The target is an antitoxin Xre/MbcA/ParS-like toxin-binding domain-containing protein from an unclassified Acidovorax.

Target sequence: MTAPPDNFSTDKSRSSACYASAAQSAGFLRAGDKYRRDRMDAADMLSIEEAAEVAGTSRNEIEEWIKSHRCIAVFDRCRQYKLPRWQLEPNVWNVLQSLTSALCATDGWQVLVFLETRALALGGETPRTALEQGVNAQRILALATAEAH

Starting minibinder sequence: RRFQLIYLIKAGIRIEFRIDRVQKMMARTKNEKELRRLEELLEELQEELERLKDLIEALEEEEE

This is the structural model for those sequences.
């Protein structure tokens, strides 16, 4: 079923806390569910408490970052949030708000997947790696804008 | 092979987000020319997502 979120005409309801806003609830790309689960369990993905420890701040501040879209945080089907540790590197951190705007992102998965997918325009590197290596952030932002159309 | 599969899955996730955004833009636009452009884009994205699903399924079968 490729139907848009129109099946939500039933209800919605609830769902935004447990699902991405796209129509993934229909399950038509089941491999994505496994990918998200595996990605959240990876060693570089921190709980809110672990992120607070690594960043040297409080849990409450991490929660405020999540609410204000200042950081990348993902969840899947009512699981707890996970935050990639590498976003704290200055070359990445300083770009995140602009990147979220360029992608018109409303879901942390959108930002995370964009940053971790190899791009031909970057010679086969991921945007994350390019940013870490000091590539001009405007190149990454241009790719994100094109992605969002 | 595992890298190829994961790449395709991530590409599919990105297309799903693009489809959602296009559908939201279509609901808001009042310009018929823009609506027609968005309808064409939506169809292309849906076709590409279907191709990705087929490739993903084929690769998963090879790994079994």
């Amino acid at each position: 079923m490729t139907a848009p979120p129109d099946n939500f005409s039933t209800d919605k309801s609830r769902s935004s806390a447990c699902y991405a806003s796209a129509a993934q609830s229909a399950g038509f790309l089941r491999a994505g569910d496994k990918y998200r689960r595996d990605r959240m369990d990876a060693a570089d993905m921190l709980s809110i408490e672990e992120a607070a420890e690594v960043a040297g701040t409080s849990r409450n501040e991490i929660e405020e970052w999540i609410k204000s879209h200042r950081c990348i945080a993902v969840f899947d089907r009512c699981r707890q949030y996970k935050l990639p540790r590498w976003q704290l590197e200055p070359n990445v951190w300083n770009v995140l708000q602009s990147l979220t705007s360029a992608l018109c992102a409303t879901d942390g998965w959108q930002v995370l997947v964009f940053l971790e997918t190899r791009a031909l325009a970057l010679g086969g590197e991921t945007p994350r790696t390019a940013l870490e290596q000091g590539v001009n952030a405007q190149r990454i932002l241009a790719l994100a804008t094109a992605e969002a159309h | 092979r595992r890298f190829q599969l994961i790449y395709l899955i991530k590409a599919g996730i990105r297309i799903e987000f693009r489809i959602d955004r296009v559908q939201k833009m279509m609901a808001r636009t009042k310009n018929e020319k823009e609506l027609r452009r968005l309808e064409e884009l939506l169809e292309e994205l849906q076709e590409e997502l279907e191709r990705l699903k087929d490739l993903i399924e084929a690769l998963e079968e090879e790994e079994e």

All structures and binding effects described here are computed predictions, with no experimental measurement behind them.

## Mutant 1: R18A

R18A is predicted to destabilize the complex greatly relative to the starting design, our first reference. Arg18, on binder helix 1, hydrogen-bonds to the backbone of target Glu147, probably out of reach for alanine. The binder shifts, its Arg21 leaves target Cys104, and its Arg2 approaches the like-charged target Lys34.

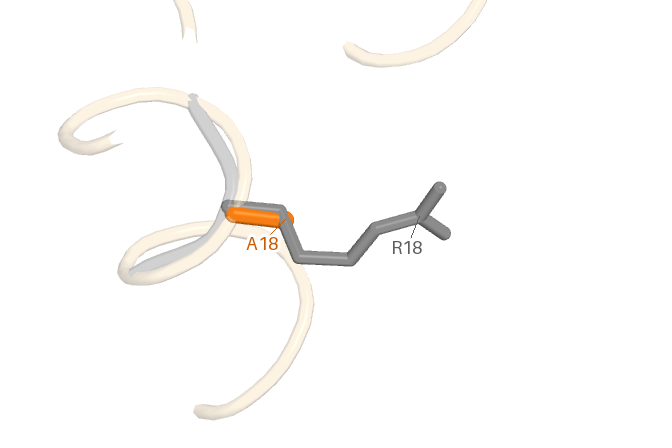
R18A with the old binder laid onto the new pose, the old side chain gray and the new orange; target residues, blue in close-ups, are too distant to appear. The close-ups each come from a single predicted structure, whose polar contacts are dashed; the text counts only contacts that most of the models share.

## Mutant 2: F17I

With F17I, predicted affinity decreases sharply. Phe17 of helix 1 rests against target Asp107, Trp109 and Gln110, whereas the mutant cannot be placed reliably. Isoleucine is also hydrophobic, so the patch may prefer the shape of a flat ring.

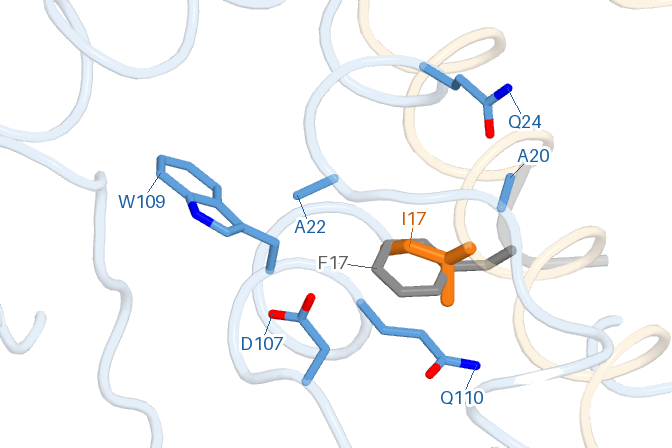
F17I beside target Asp107, Trp109 and Gln110.

## Mutant 3: K10D and K24H

Together, K10D and K24H in helix 1 are predicted to destabilize the complex severely. Binder Lys10 lies against target Tyr35 and Val113 and hydrogen-bonds to the Glu116 backbone, while binder Lys24 has no lasting partner. No dependable pose emerges. A short, negative aspartate near Glu116 is the likelier culprit, although the pair is not separated.

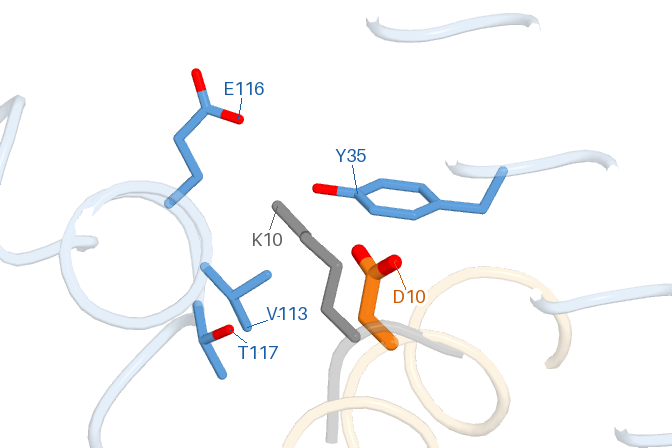
K10D with target Tyr35, Val113, Glu116 and Thr117.

## Mutant 4: R37L

Predicted affinity decreases with R37L, in helix 2. Neither side chain touches the target consistently, so direct contacts do not explain the loss. Elsewhere, binder Ile13 reaches target Val113, and binder Arg14 stops packing against target Glu147.

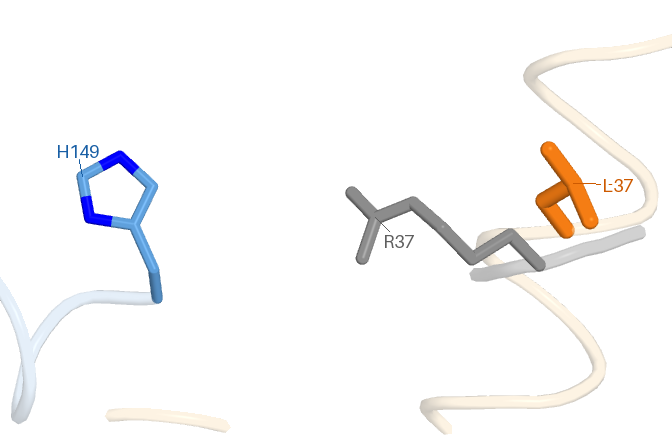
R37L near target His149.

## Mutant 5: F17S

F17S brings a large decrease in predicted affinity. The small serine keeps target Gln110 but gives up Asp107 and Trp109, suggesting that it cannot fill the ring's place. The binder repositions, and neither a salt bridge from its Glu16 to target Arg36 nor contact between its Ile13 and target Val113 compensates.

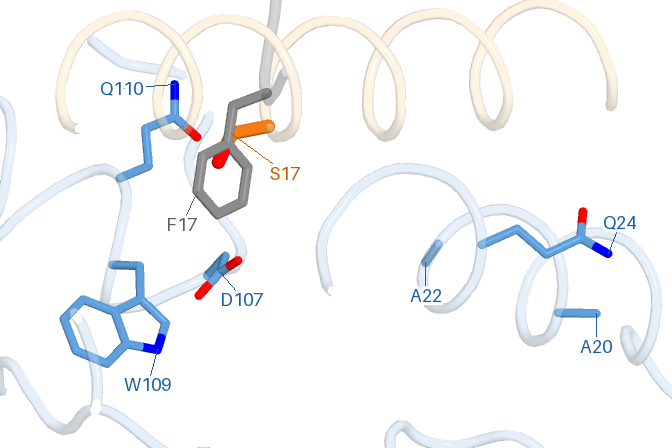
F17S with target Asp107, Trp109 and Gln110.

## Mutant 6: R21I and L41S

The combination of R21I and L41S is predicted to destabilize the complex greatly. Arg21 on helix 1 meets target Cys104 and hydrogen-bonds to the Ala148 backbone, while Leu41 on helix 2 only grazes target His149. The mutant's placement is uncertain. Isoleucine's side chain cannot donate a hydrogen bond, but either substitution may contribute.

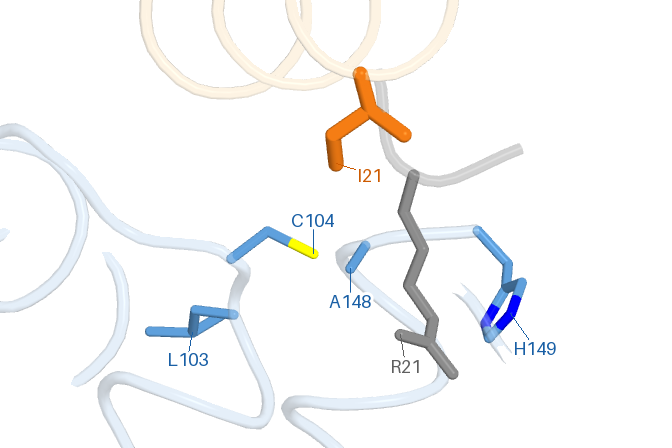
R21I among target Leu103, Cys104, Ala148 and His149.

## Mutant 7: F17Y and D20F

F17Y with D20F leaves predicted affinity essentially unchanged. Binder Tyr17 retains a ring against target Asp107 and Gln110, losing Trp109 but adding a hydrogen bond to Asp107. Binder position 20 has no persistent partner before or after. An aromatic replacement at 17 thus appears acceptable, but the reference stays.

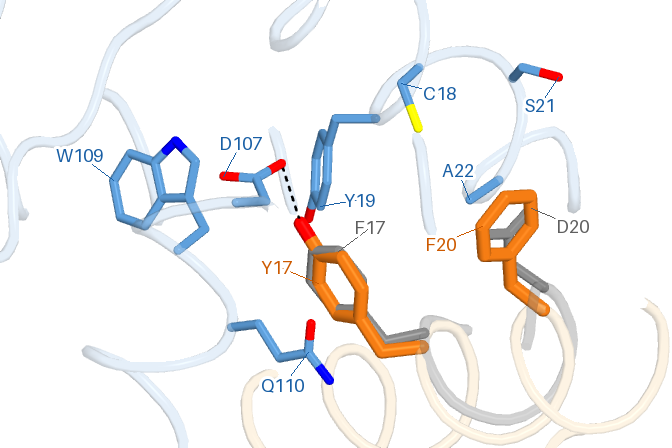
F17Y and D20F with target Tyr19, Ser21, Asp107, Trp109 and Gln110.

## Mutant 8: R21T

For R21T, predicted affinity decreases steeply. Threonine loses arginine's contacts with target Cys104 and Ala148, the pose moves, and binder Arg14 no longer packs against target Glu147. Polarity alone seems insufficient here, and arginine's length probably matters.

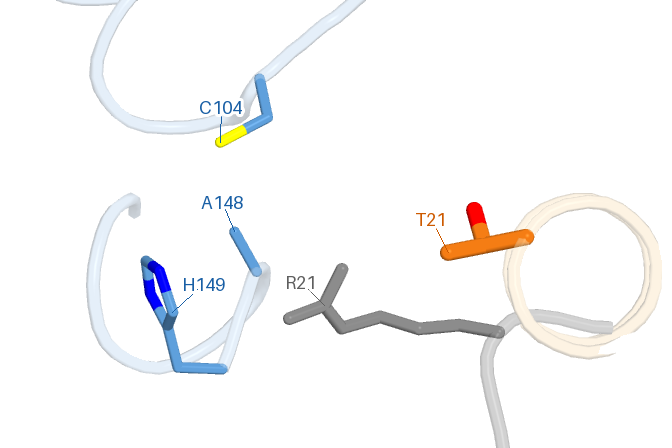
R21T with target Cys104, Ala148 and His149.

## Mutant 9: K10M and F17Q

K10M and F17Q jointly are predicted to destabilize the complex severely. Methionine lacks the donor that binder Lys10 offers the target Glu116 backbone, and glutamine lacks the ring that binder Phe17 sets against target Trp109. Without a trustworthy pose or either single mutant, the loss cannot be apportioned.

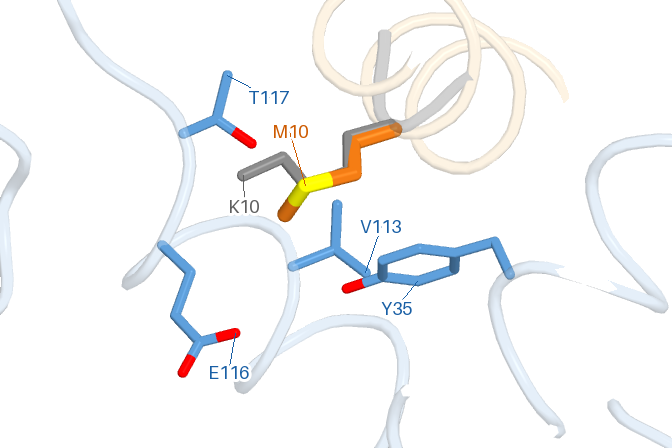
K10M laid onto the earlier design's pose, with target Tyr35, Val113, Glu116 and Thr117.

## Mutant 10: F17L

Predicted affinity decreases greatly with F17L. Of the ring's target partners, leucine retains only Gln110. The binder shifts, and its Ile9, Arg14 and Arg21 lose target Ala31, Thr117 and Cys104, respectively. Phe17 may therefore help seat the whole helix, a job for which hydrophobicity seems not enough.

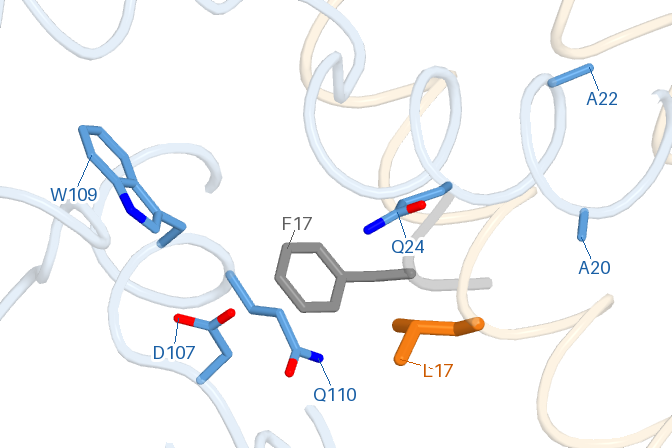
F17L facing target Asp107, Trp109 and Gln110.

## Mutant 11: I56Y

I56Y is predicted to stabilize the complex. Ile56, on helix 2, merely brushes target Leu29 and Ala31, while tyrosine settles against Phe28 and Ala31. The larger ring plausibly covers this nonpolar surface better. As the pose adjusts, binder Ile13, Arg18 and Glu57 gain packing against target Val113, Glu147 and Gln24, respectively. This mutant becomes the reference.

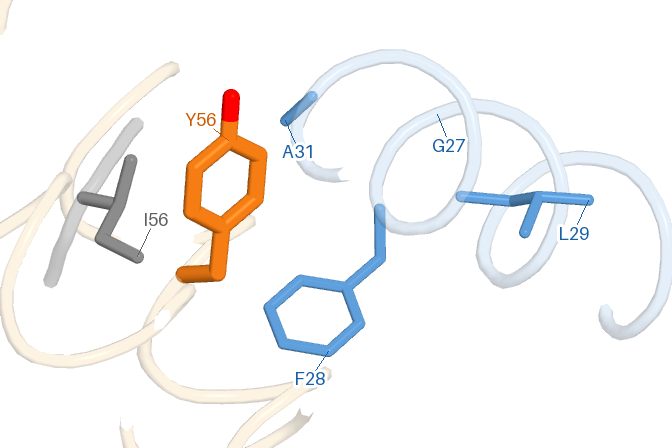
I56Y with target Gly27, Phe28, Leu29 and Ala31.

## Mutant 12: L8M and R14K

L8M plus R14K, both in helix 1, causes a large decrease in predicted affinity. Binder position 8 only skims target Phe28 either way. Lys14 preserves arginine's salt bridge to target Glu147 and its contact with Val113, but loses Thr117. The pose changes, and binder Arg18 stops packing against Glu147. Arginine's broad guanidinium group may matter beyond its charge, though L8M cannot be excluded.

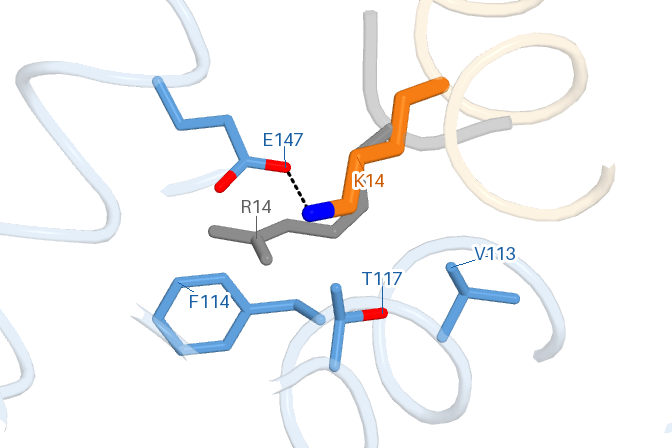
R14K with target Val113, Phe114, Thr117 and Glu147.

## Mutant 13: K10Q and E57F

With K10Q and E57F, predicted affinity increases. Binder Gln10 keeps lysine's contacts with target Tyr35, Val113 and the Glu116 backbone, adding a hydrogen bond to Tyr35 and packing against Thr117. Its amide can both donate and accept hydrogen bonds. On helix 2, Glu57 meets only target Gln24, whereas phenylalanine also covers Gly27 and Phe28. Either substitution could supply the gain, and both join Tyr56 in the new reference.

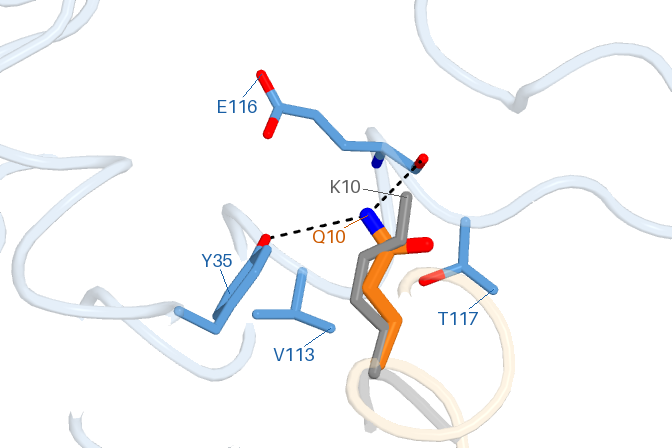
K10Q with target Tyr35, Val113, Glu116 and Thr117.

## Mutant 14: F17S

Made on the current reference, F17S is predicted to destabilize the complex, though less severely than before. Serine now touches target Asp107 and Gln110 and hydrogen-bonds to Asp107, yet Trp109 is again lost. Binder Arg14 gains target Phe114 and a hydrogen bond to Thr117, and binder Arg21 bonds to the target Cys104 backbone. The substitutions carried forward may cushion the loss of the ring.

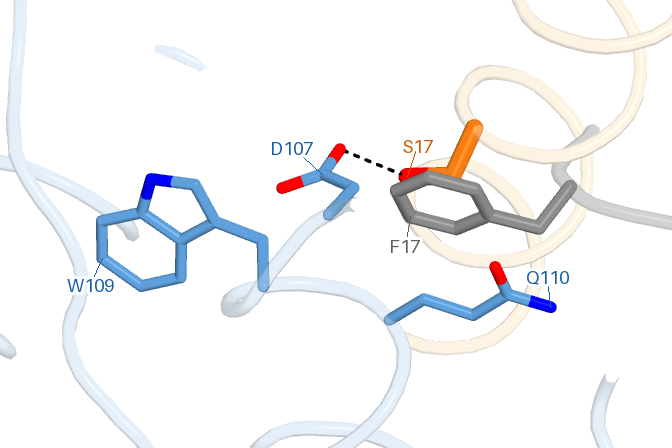
F17S beside target Asp107, Trp109 and Gln110.

## Mutant 15: Q10H and F57E

Predicted affinity decreases sharply with Q10H and F57E. Binder His10 hydrogen-bonds to target Tyr35 and Thr117 but loses glutamine's bond to the Glu116 backbone, and binder Ile6 leaves Tyr35. The restored Glu57 only grazes target Gln24 and Phe28, where the ring sat firmly. Both changes could plausibly contribute.

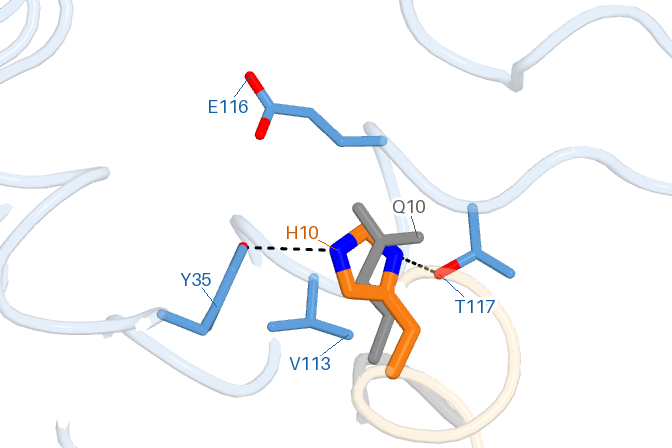
Q10H with target Tyr35, Val113, Glu116 and Thr117.

## Mutant 16: F17N and K53I

F17N combined with K53I is predicted to destabilize the complex. Binder Asn17 keeps target Gln110 but not Asp107 or Trp109. On helix 2, Lys53 hydrogen-bonds to target Ser25 and rests on Phe28, while isoleucine gives up Ser25 and lies against Gln24 and Phe28. Earlier mutants cast suspicion on the missing ring, but this pair cannot settle the matter.

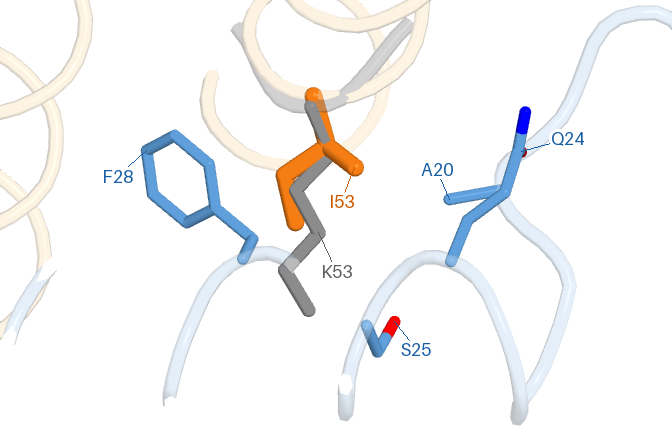
K53I with target Ala20, Gln24, Ser25 and Phe28.

## Mutant 17: L41K and K53I

L41K with K53I has little effect on predicted affinity, and the reference stands. Binder position 41 remains at the fringe of target His149. Binder Ile53 loses the hydrogen bond to target Ser25 but packs against Ala20, Gln24, Ser25 and Phe28, perhaps an even trade. This points to F17N as the main liability in the preceding mutant.

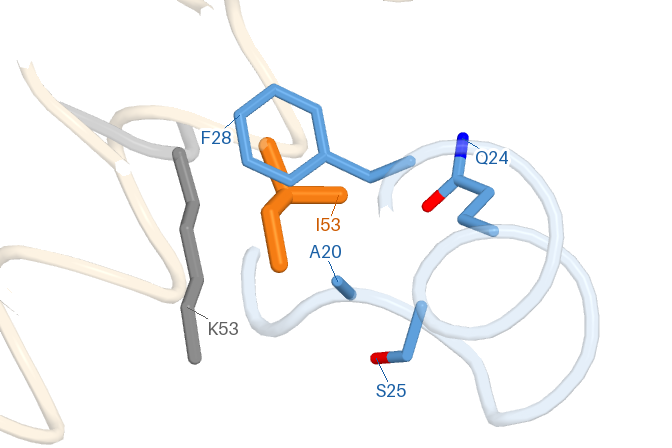
K53I among target Ala20, Gln24, Ser25 and Phe28.

## Mutant 18: L8N and L52A

Predicted affinity is about the same with L8N and L52A. Binder Asn8, like leucine, only brushes target Phe28. On helix 2, Leu52 has no regular partner, and alanine makes just a glancing contact with Phe28. Both positions appear peripheral, and neither substitution is kept.

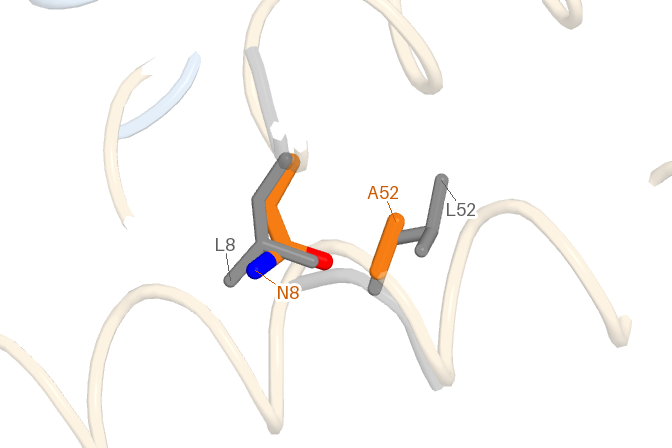
L8N and L52A, with no target residue near enough to be drawn.

## The resulting design

The best design is mutant 13, carrying K10Q, I56Y and E57F. Its interface is modelled with confidence, and its predicted affinity is much higher than that of the starting design.

Final sequence: RRFQLIYLIQAGIRIEFRIDRVQKMMARTKNEKELRRLEELLEELQEELERLKDLYFALEEEEE

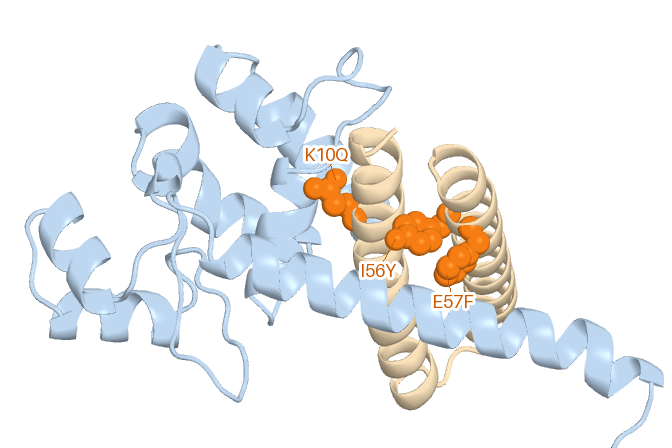
The whole final complex, with the target pale blue, the binder pale orange and side chains that differ from the start as orange spheres.

## What this target wants

On binder helix 1, the predictions favor an aromatic ring at 17 against target Asp107, Trp109 and Gln110: phenylalanine, or probably tyrosine. They favor arginine at 18 and 21, reaching target Glu147 and Cys104, and probably at 14, which forms a salt bridge to Glu147. Position 10 appears to need a long donor for the target Glu116 backbone, such as glutamine or lysine. Binder Ile6, Ile9 and Ile13 cover target Tyr35, though they are never varied.

On helix 2, the predictions favor aromatic bulk around target Phe28, with tyrosine at 56 and, less certainly, phenylalanine at 57. Binder Arg37, which hydrogen-bonds to the target His149 backbone in the final model, is worth retaining. Binder positions 8, 20, 41, 52 and 53 tolerate certain substitutions, at least in the pairs tried.

The predictions argue against nonaromatic residues at 17, short side chains at 18 or 21 and leucine at 37. Paired substitutions also counsel caution with lysine at 14 and with aspartate, methionine or histidine at 10.